Changing an antibody's side chains against UPF0145 protein C8N24_6173

The target is the bacterial UPF0145 protein C8N24_6173: MTHDVELPITTALELPGYVVRENLGVTFGLVVRSMGFNRNFVAGWKSLRQGEVTEFTDLLEDARRHAVDRLVANAKLLGATGIVAMRFDSSEMGNQLTEVVAYGTAVVVERADA

The starting antibody Fv, with its heavy and light chains each numbered sequentially, is: VH: QVQLVQSGAEVKKPGSSVKVSCKASGYSITDDTISWVRQAPGQGLEWMGRIILPDDITNYAQKFQGRVTITADKSTSTAYMELSSLRSEDTAVYYCARDGDKDRPRHYLDYWGQGTTVTVSS VL: QSVLTQPPSASGTPGQRVTISCSGSSSNIGGSKVNWYQQLPGTAPKLLIYDNNKRPRGVPDRFSGSKSGTSASLAISGLQSEDEADYYCAALDYSLIAIVFGGGIKLTVL

In silico complex, binder last:
Amino acid sequence: MTHDVELPITTALELPGYVVRENLGVTFGLVVRSMGFNRNFVAGWKSLRQGEVTEFTDLLEDARRHAVDRLVANAKLLGATGIVAMRFDSSEMGNQLTEVVAYGTAVVVERADA
Amino acid sequence: QVQLVQSGAEVKKPGSSVKVSCKASGYSITDDTISWVRQAPGQGLEWMGRIILPDDITNYAQKFQGRVTITADKSTSTAYMELSSLRSEDTAVYYCARDGDKDRPRHYLDYWGQGTTVTVSS
Amino acid sequence: QSVLTQPPSASGTPGQRVTISCSGSSSNIGGSKVNWYQQLPGTAPKLLIYDNNKRPRGVPDRFSGSKSGTSASLAISGLQSEDEADYYCAALDYSLIAIVFGGGIKLTVL
Repeated sequence: MTHDVELPITTALELPGYVVRENLGVTFGLVVRSMGFNRNFVAGWKSLRQGEVTEFTDLLEDARRHAVDRLVANAKLLGATGIVAMRFDSSEMGNQLTEVVAYGTAVVVERADA
Repeated sequence: QVQLVQSGAEVKKPGSSVKVSCKASGYSITDDTISWVRQAPGQGLEWMGRIILPDDITNYAQKFQGRVTITADKSTSTAYMELSSLRSEDTAVYYCARDGDKDRPRHYLDYWGQGTTVTVSS
Repeated sequence: QSVLTQPPSASGTPGQRVTISCSGSSSNIGGSKVNWYQQLPGTAPKLLIYDNNKRPRGVPDRFSGSKSGTSASLAISGLQSEDEADYYCAALDYSLIAIVFGGGIKLTVL
């Protein structure tokens, strides 16, 4: 393993080729975005005519990427070397706010044959 | 073996800032976590914060949030702690310490610098 | 003041076994590993015990650590005069996302 931290993330409960040595618990990466009323109407209208609203898609993809980045940073604060059972959740918070959460179990892993 | 050598003692006036250096000798800190701990005269140990390399992730105790900045220069294997808006209560010995082993924080401090005395007086 | 609670002092005579206590909560000792530091007068702290009960190279086996629930103990068997020092427990606190220390115990060897 290199000295640069490689932090594998999986939606599975295990990481193939690794053994979980410690369970550091659940951690989160949270992003809250304002979607704006005018943006939402324009985006929705464009989607109906084009099949996809690229501006809206790009914004949501960016929010998910940032949520994962924050999840990784928070896991590293705990000393994690991996994240298992990673999931996304999102919700409307009212007043045009959207919450995007990435969460998972922070773990310490070692290569199985190490 | 691992050695952490800190900058010399400093005398500061209230309201100023201090920047203490912590140089690793005999190895490179590119994958280390470096914590800063202080000890006021006659008092116990107080964790201030850390930097987790190589990603430069910083984590500060709430008491120091907004006043402390921890940085590192990987090319010189040197970590820095800067404390601003100094008060007389900041008079203490400031230590840097390595957090466990390479690759991740382990939350124990296995090698300590010699300490840097900072005196804040008017 | 300190997040982890230690009595301010303890004492023993040479050859005795002394137990130094540390009390915390579910967010620190209860959920993470406990470490111990020895600080001799006028010196930097030194790691004495890590991960509850492990000794770094060079620490004599008369030092041992244990953890139960939200409390931890450092035991020193065969007490020697050079063991006179301040002893600190420490752990990661998951709620504060910070390393927290006890207030320290001054051990006097009589």

All structures and binding outcomes described here are computed predictions, not measurements.

What happens in the first step, when heavy P105Y puts a tyrosine into the CDR-H3 loop? The change is disfavored by the calculation. In the starting design, the proline rests against G79, in a loop of the target, whereas the tyrosine variant cannot be placed on the target with confidence. Proline is compact and restricts its own backbone, so a large aromatic replacement may both crowd the site and loosen the antibody loop. The starting design stays.

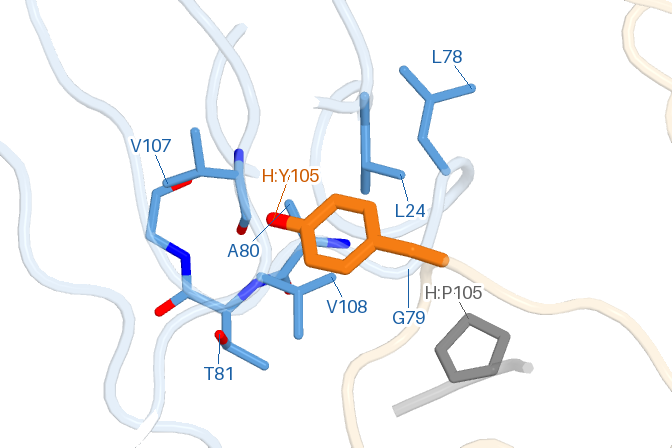
Heavy P105Y is laid onto the earlier pose, with the old side chain in gray, the new one in orange, and target residues including L78, G79 and V108 in blue. Dashes in these pictures mark polar contacts in a single prediction; the text counts only contacts that most of the models share.

How does the neighboring position respond to heavy R104Q? It comes out far behind the start in the prediction. The arginine donates a hydrogen bond to the backbone of target G79 and lies against target T81 and V108. With glutamine, no reliable binding arrangement emerges. Glutamine can also donate hydrogen bonds, but it is shorter and uncharged, which suggests that a polar tip alone is not enough.

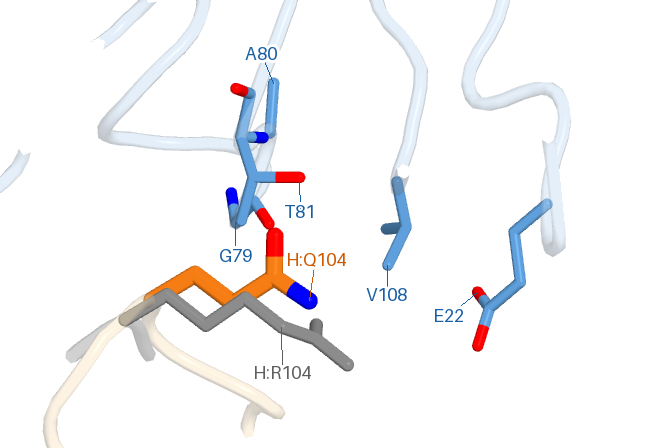
Heavy R104Q is overlaid on the earlier pose near target E22, G79, T81 and V108.

What about heavy D55Q, over in CDR-H2? This is a large predicted loss against the start. The aspartate forms a salt bridge with K76 on a target helix, and the variant's position on the target is uncertain. A neutral amide cannot balance the lysine's positive charge, so the missing charge pair is a likely cause, though the longer side chain could also matter.

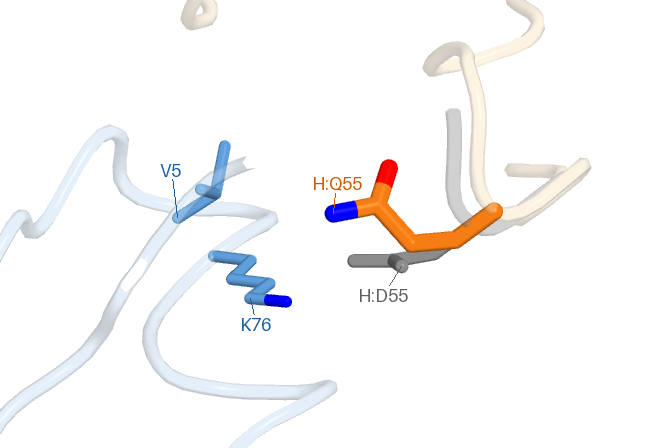
Heavy D55Q is shown on the earlier pose with target V5 and K76.

Does a small polar residue suit CDR-H3, as in heavy R104S? The calculation strongly disfavors it relative to the start. No dependable complex is predicted, so there are no new contacts to inspect. Serine is probably too short to reach the backbone of target G79 while also covering T81 and V108 as arginine does.

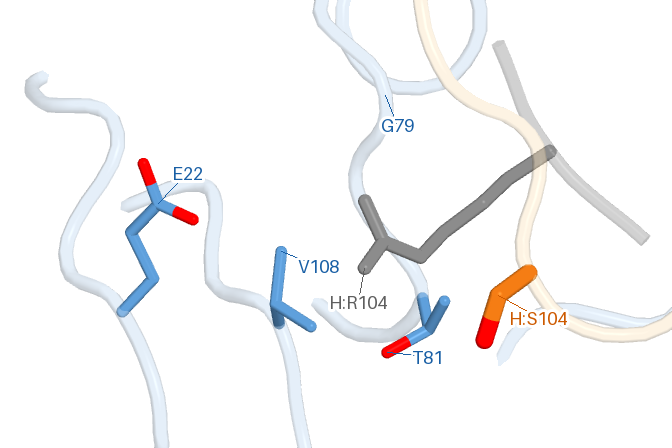
Heavy R104S appears beside target E22, G79, T81 and V108.

And a long, nonpolar residue, with heavy R104M? This too comes out far behind the start. Methionine resembles the flexible hydrocarbon stem of arginine and might in principle lie against target V108, but its side chain cannot donate a hydrogen bond to G79. The variant has no clear placement, and the inference is that length and greasiness cannot replace arginine's charged end.

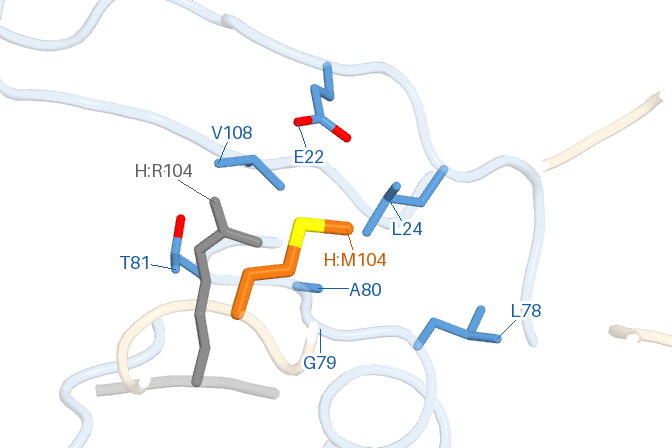
Heavy R104M is superimposed on the earlier pose among target residues including G79, T81 and V108.

How does leucine fare next door, in heavy P105L? It is computed to be unfavorable, leaving the start as the best design so far. Proline's contact with target G79 gives way to an uncertain binding arrangement. Leucine is hydrophobic and smaller than tyrosine, but it also lacks the ring that ties proline to its backbone, which hints that loop shape matters here.

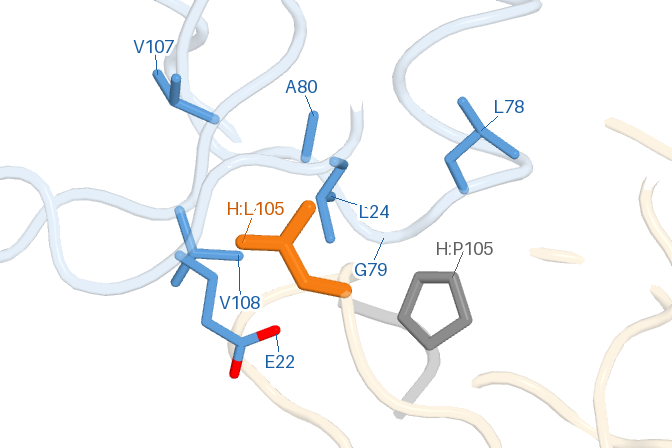
Heavy P105L is laid onto the earlier pose near target L78, G79, A80 and V108.

What does light Y94R do in CDR-L3? It comes out ahead of the start in the prediction. The tyrosine leans on L78 in the target helix. The arginine instead lies against target L24, on a strand, and makes a hydrogen bond to its backbone. An available backbone carbonyl is a natural partner for arginine, and adding that bond to a packing contact plausibly explains the gain. Light Y94R is carried forward in the best design so far.

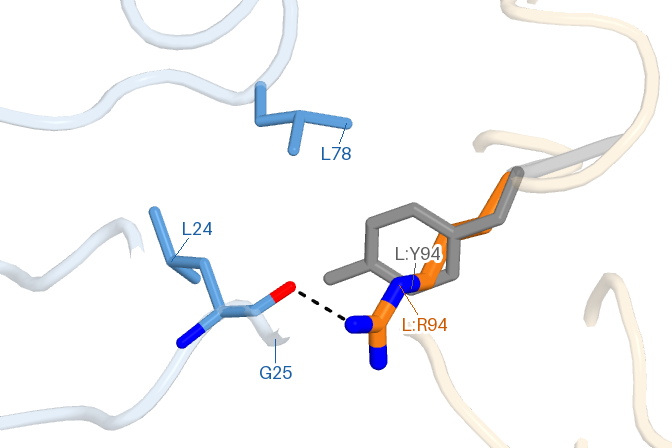
Light Y94R is shown with target L24, G25 and L78.

With that arginine in place, does light K33Y in CDR-L1 make a difference? The prediction is about level with the best design so far. Although the lysine forms a salt bridge with target E22 in the starting design, it now only grazes that residue, as does the tyrosine. In the variant, heavy R104 picks up a salt bridge with E22, without a clear overall benefit. Trading one marginal contact for another seems to matter little, and the lysine stays.

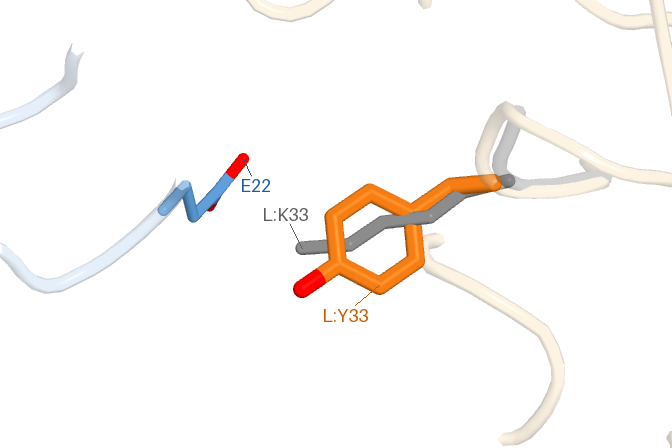
Light K33Y is drawn next to target E22.

What if the next step brings glycine into CDR-H3, through heavy P105G? The result is a large predicted loss against the best design so far. Proline's ring, which touches target G79, is gone, and the variant cannot be positioned reliably. Since glycine has no side chain to cause crowding, bulk cannot explain every loss at this position. Losing proline's backbone restraint or its close fit would account for tyrosine, leucine and glycine alike.

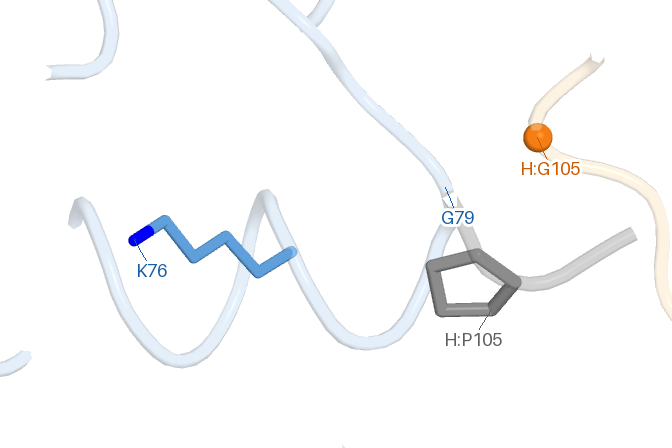
Heavy P105G is overlaid on the earlier pose with target K76 and G79.

Further along the loop, how is heavy H107S received? It is strongly disfavored by the calculation. The histidine does two jobs at target L78, pressing against the residue and hydrogen bonding to its backbone. The serine variant yields no trustworthy complex. Its hydroxyl can form hydrogen bonds, but it probably lacks the reach and flat surface that let histidine do both.

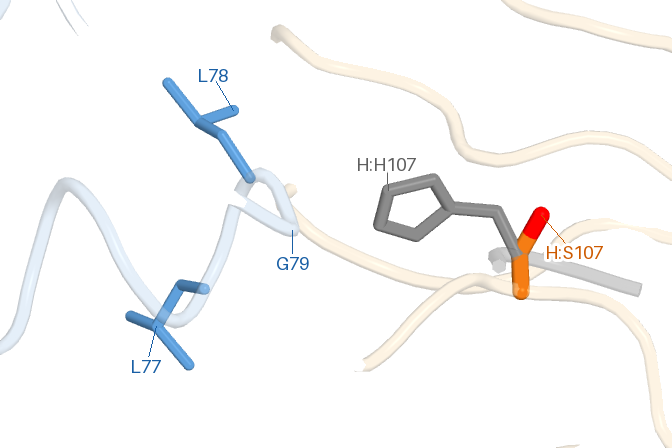
Heavy H107S appears with target L77, L78 and G79.

How does heavy P105L behave when tried again, now alongside light R94? It comes out far behind the best design so far. Once more the proline sits against target G79 and the leucine variant's placement is unresolved. The light chain's added hydrogen bond apparently does not make the proline dispensable.

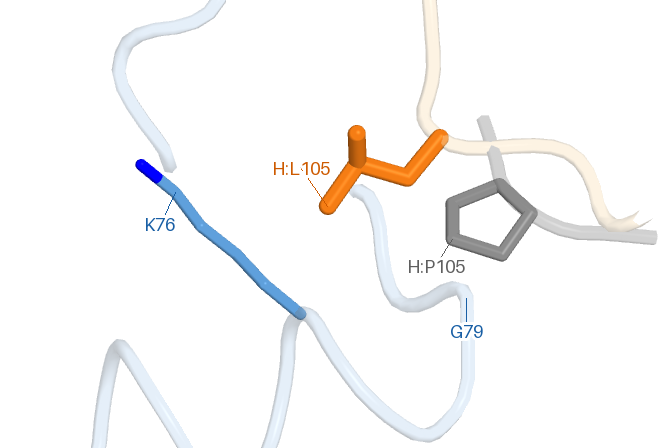
Heavy P105L is shown near target K76 and G79.

What comes of heavy L53V, a swap between hydrophobic residues in CDR-H2? It is a predicted gain over the best design so far. Neither leucine nor valine touches the target consistently, but the nearby heavy I52 and D55 both gain packing against target K76. Valine is smaller and branches closer to the backbone, so it may settle the loop in a way that brings these neighbors toward the helix. The change is kept along with light Y94R.

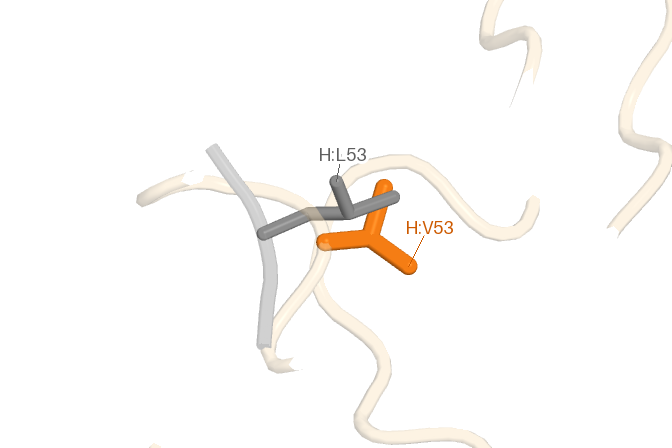
Heavy L53V is shown with no target residue close enough to be drawn.

Can one positive residue stand in for another, as in heavy R104K? The change is computed to be highly unfavorable against the best design so far. Here arginine contacts target G79 and V108 and hydrogen bonds to the G79 backbone. Lysine lies against G79, T81 and V108, but the hydrogen bond is absent. Charge and packing survive, so together with glutamine, serine and methionine, this points to the reach and bonding geometry of arginine's guanidinium group. The arginine stays.

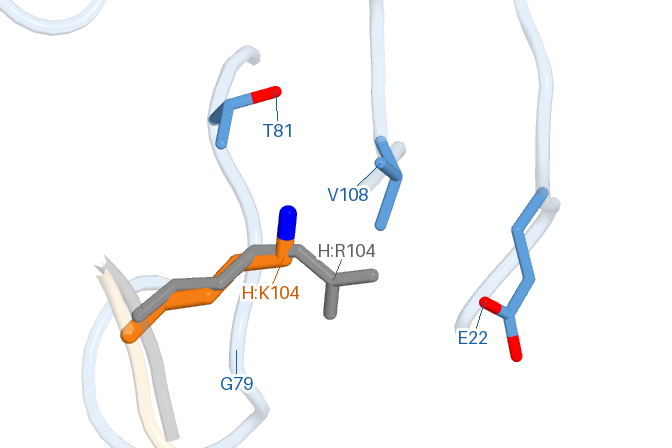
Heavy R104K is drawn among target E22, G79, T81 and V108.

And what does lysine do in CDR-H2, with heavy P54K? It is favored by the calculation over the best design so far, and it is kept. The proline touches target D4 in the starting design, but by this step it has no persistent target contact, and neither does the lysine. The contacts therefore do not explain the gain. Altered loop flexibility or a loose attraction to the acidic D4 is possible, but both are guesses.

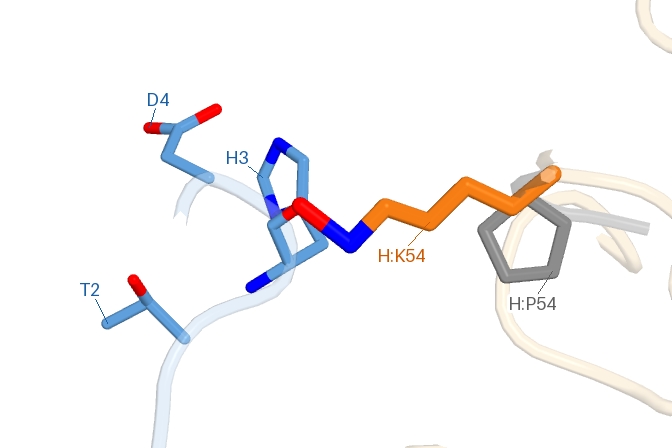
Heavy P54K appears with target T2, H3 and D4.

The best design overall combines light Y94R, heavy L53V and heavy P54K. It comes out far ahead of the start in the prediction, with moderate confidence in its modelled interface.

Its sequence is: VH: QVQLVQSGAEVKKPGSSVKVSCKASGYSITDDTISWVRQAPGQGLEWMGRIIVKDDITNYAQKFQGRVTITADKSTSTAYMELSSLRSEDTAVYYCARDGDKDRPRHYLDYWGQGTTVTVSS VL: QSVLTQPPSASGTPGQRVTISCSGSSSNIGGSKVNWYQQLPGTAPKLLIYDNNKRPRGVPDRFSGSKSGTSASLAISGLQSEDEADYYCAALDRSLIAIVFGGGIKLTVL

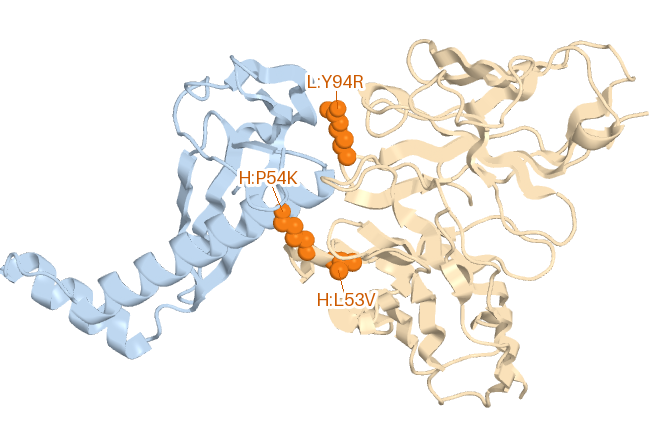
The whole final complex shows the target in pale blue and the antibody in pale orange, with side chains that differ from the start as orange spheres.

The predictions favor a binder that covers the target helix with hydrophobic side chains and surrounds it with well-placed polar ones. Heavy I52 and I57 lie against target K76 and L77, with I57 also reaching A73, while light I97 covers N74, L77 and L78. Heavy R50 and N59 touch L77 too, and R50 bonds to its backbone. None of these antibody positions is varied, so their roles rest on the modelled structure alone.

Among the positions tested, the calculation favors side chains that hydrogen bond to the target's backbone: arginine at heavy 104 for G79, histidine at heavy 107 for L78, and arginine at light 94 for L24. It also prefers the acidic heavy D55 opposite target K76, and proline at heavy 105, perhaps for loop shape, since that residue is not among the final contacts. Valine at heavy 53 and lysine at heavy 54 seem to help indirectly. Light K33 pairs with target E22 in the final model, although tyrosine does about as well where it is tried. The changes to avoid, by these predictions, are neutralizing heavy D55, shrinking heavy H107, replacing heavy P105, and exchanging heavy R104, even for lysine.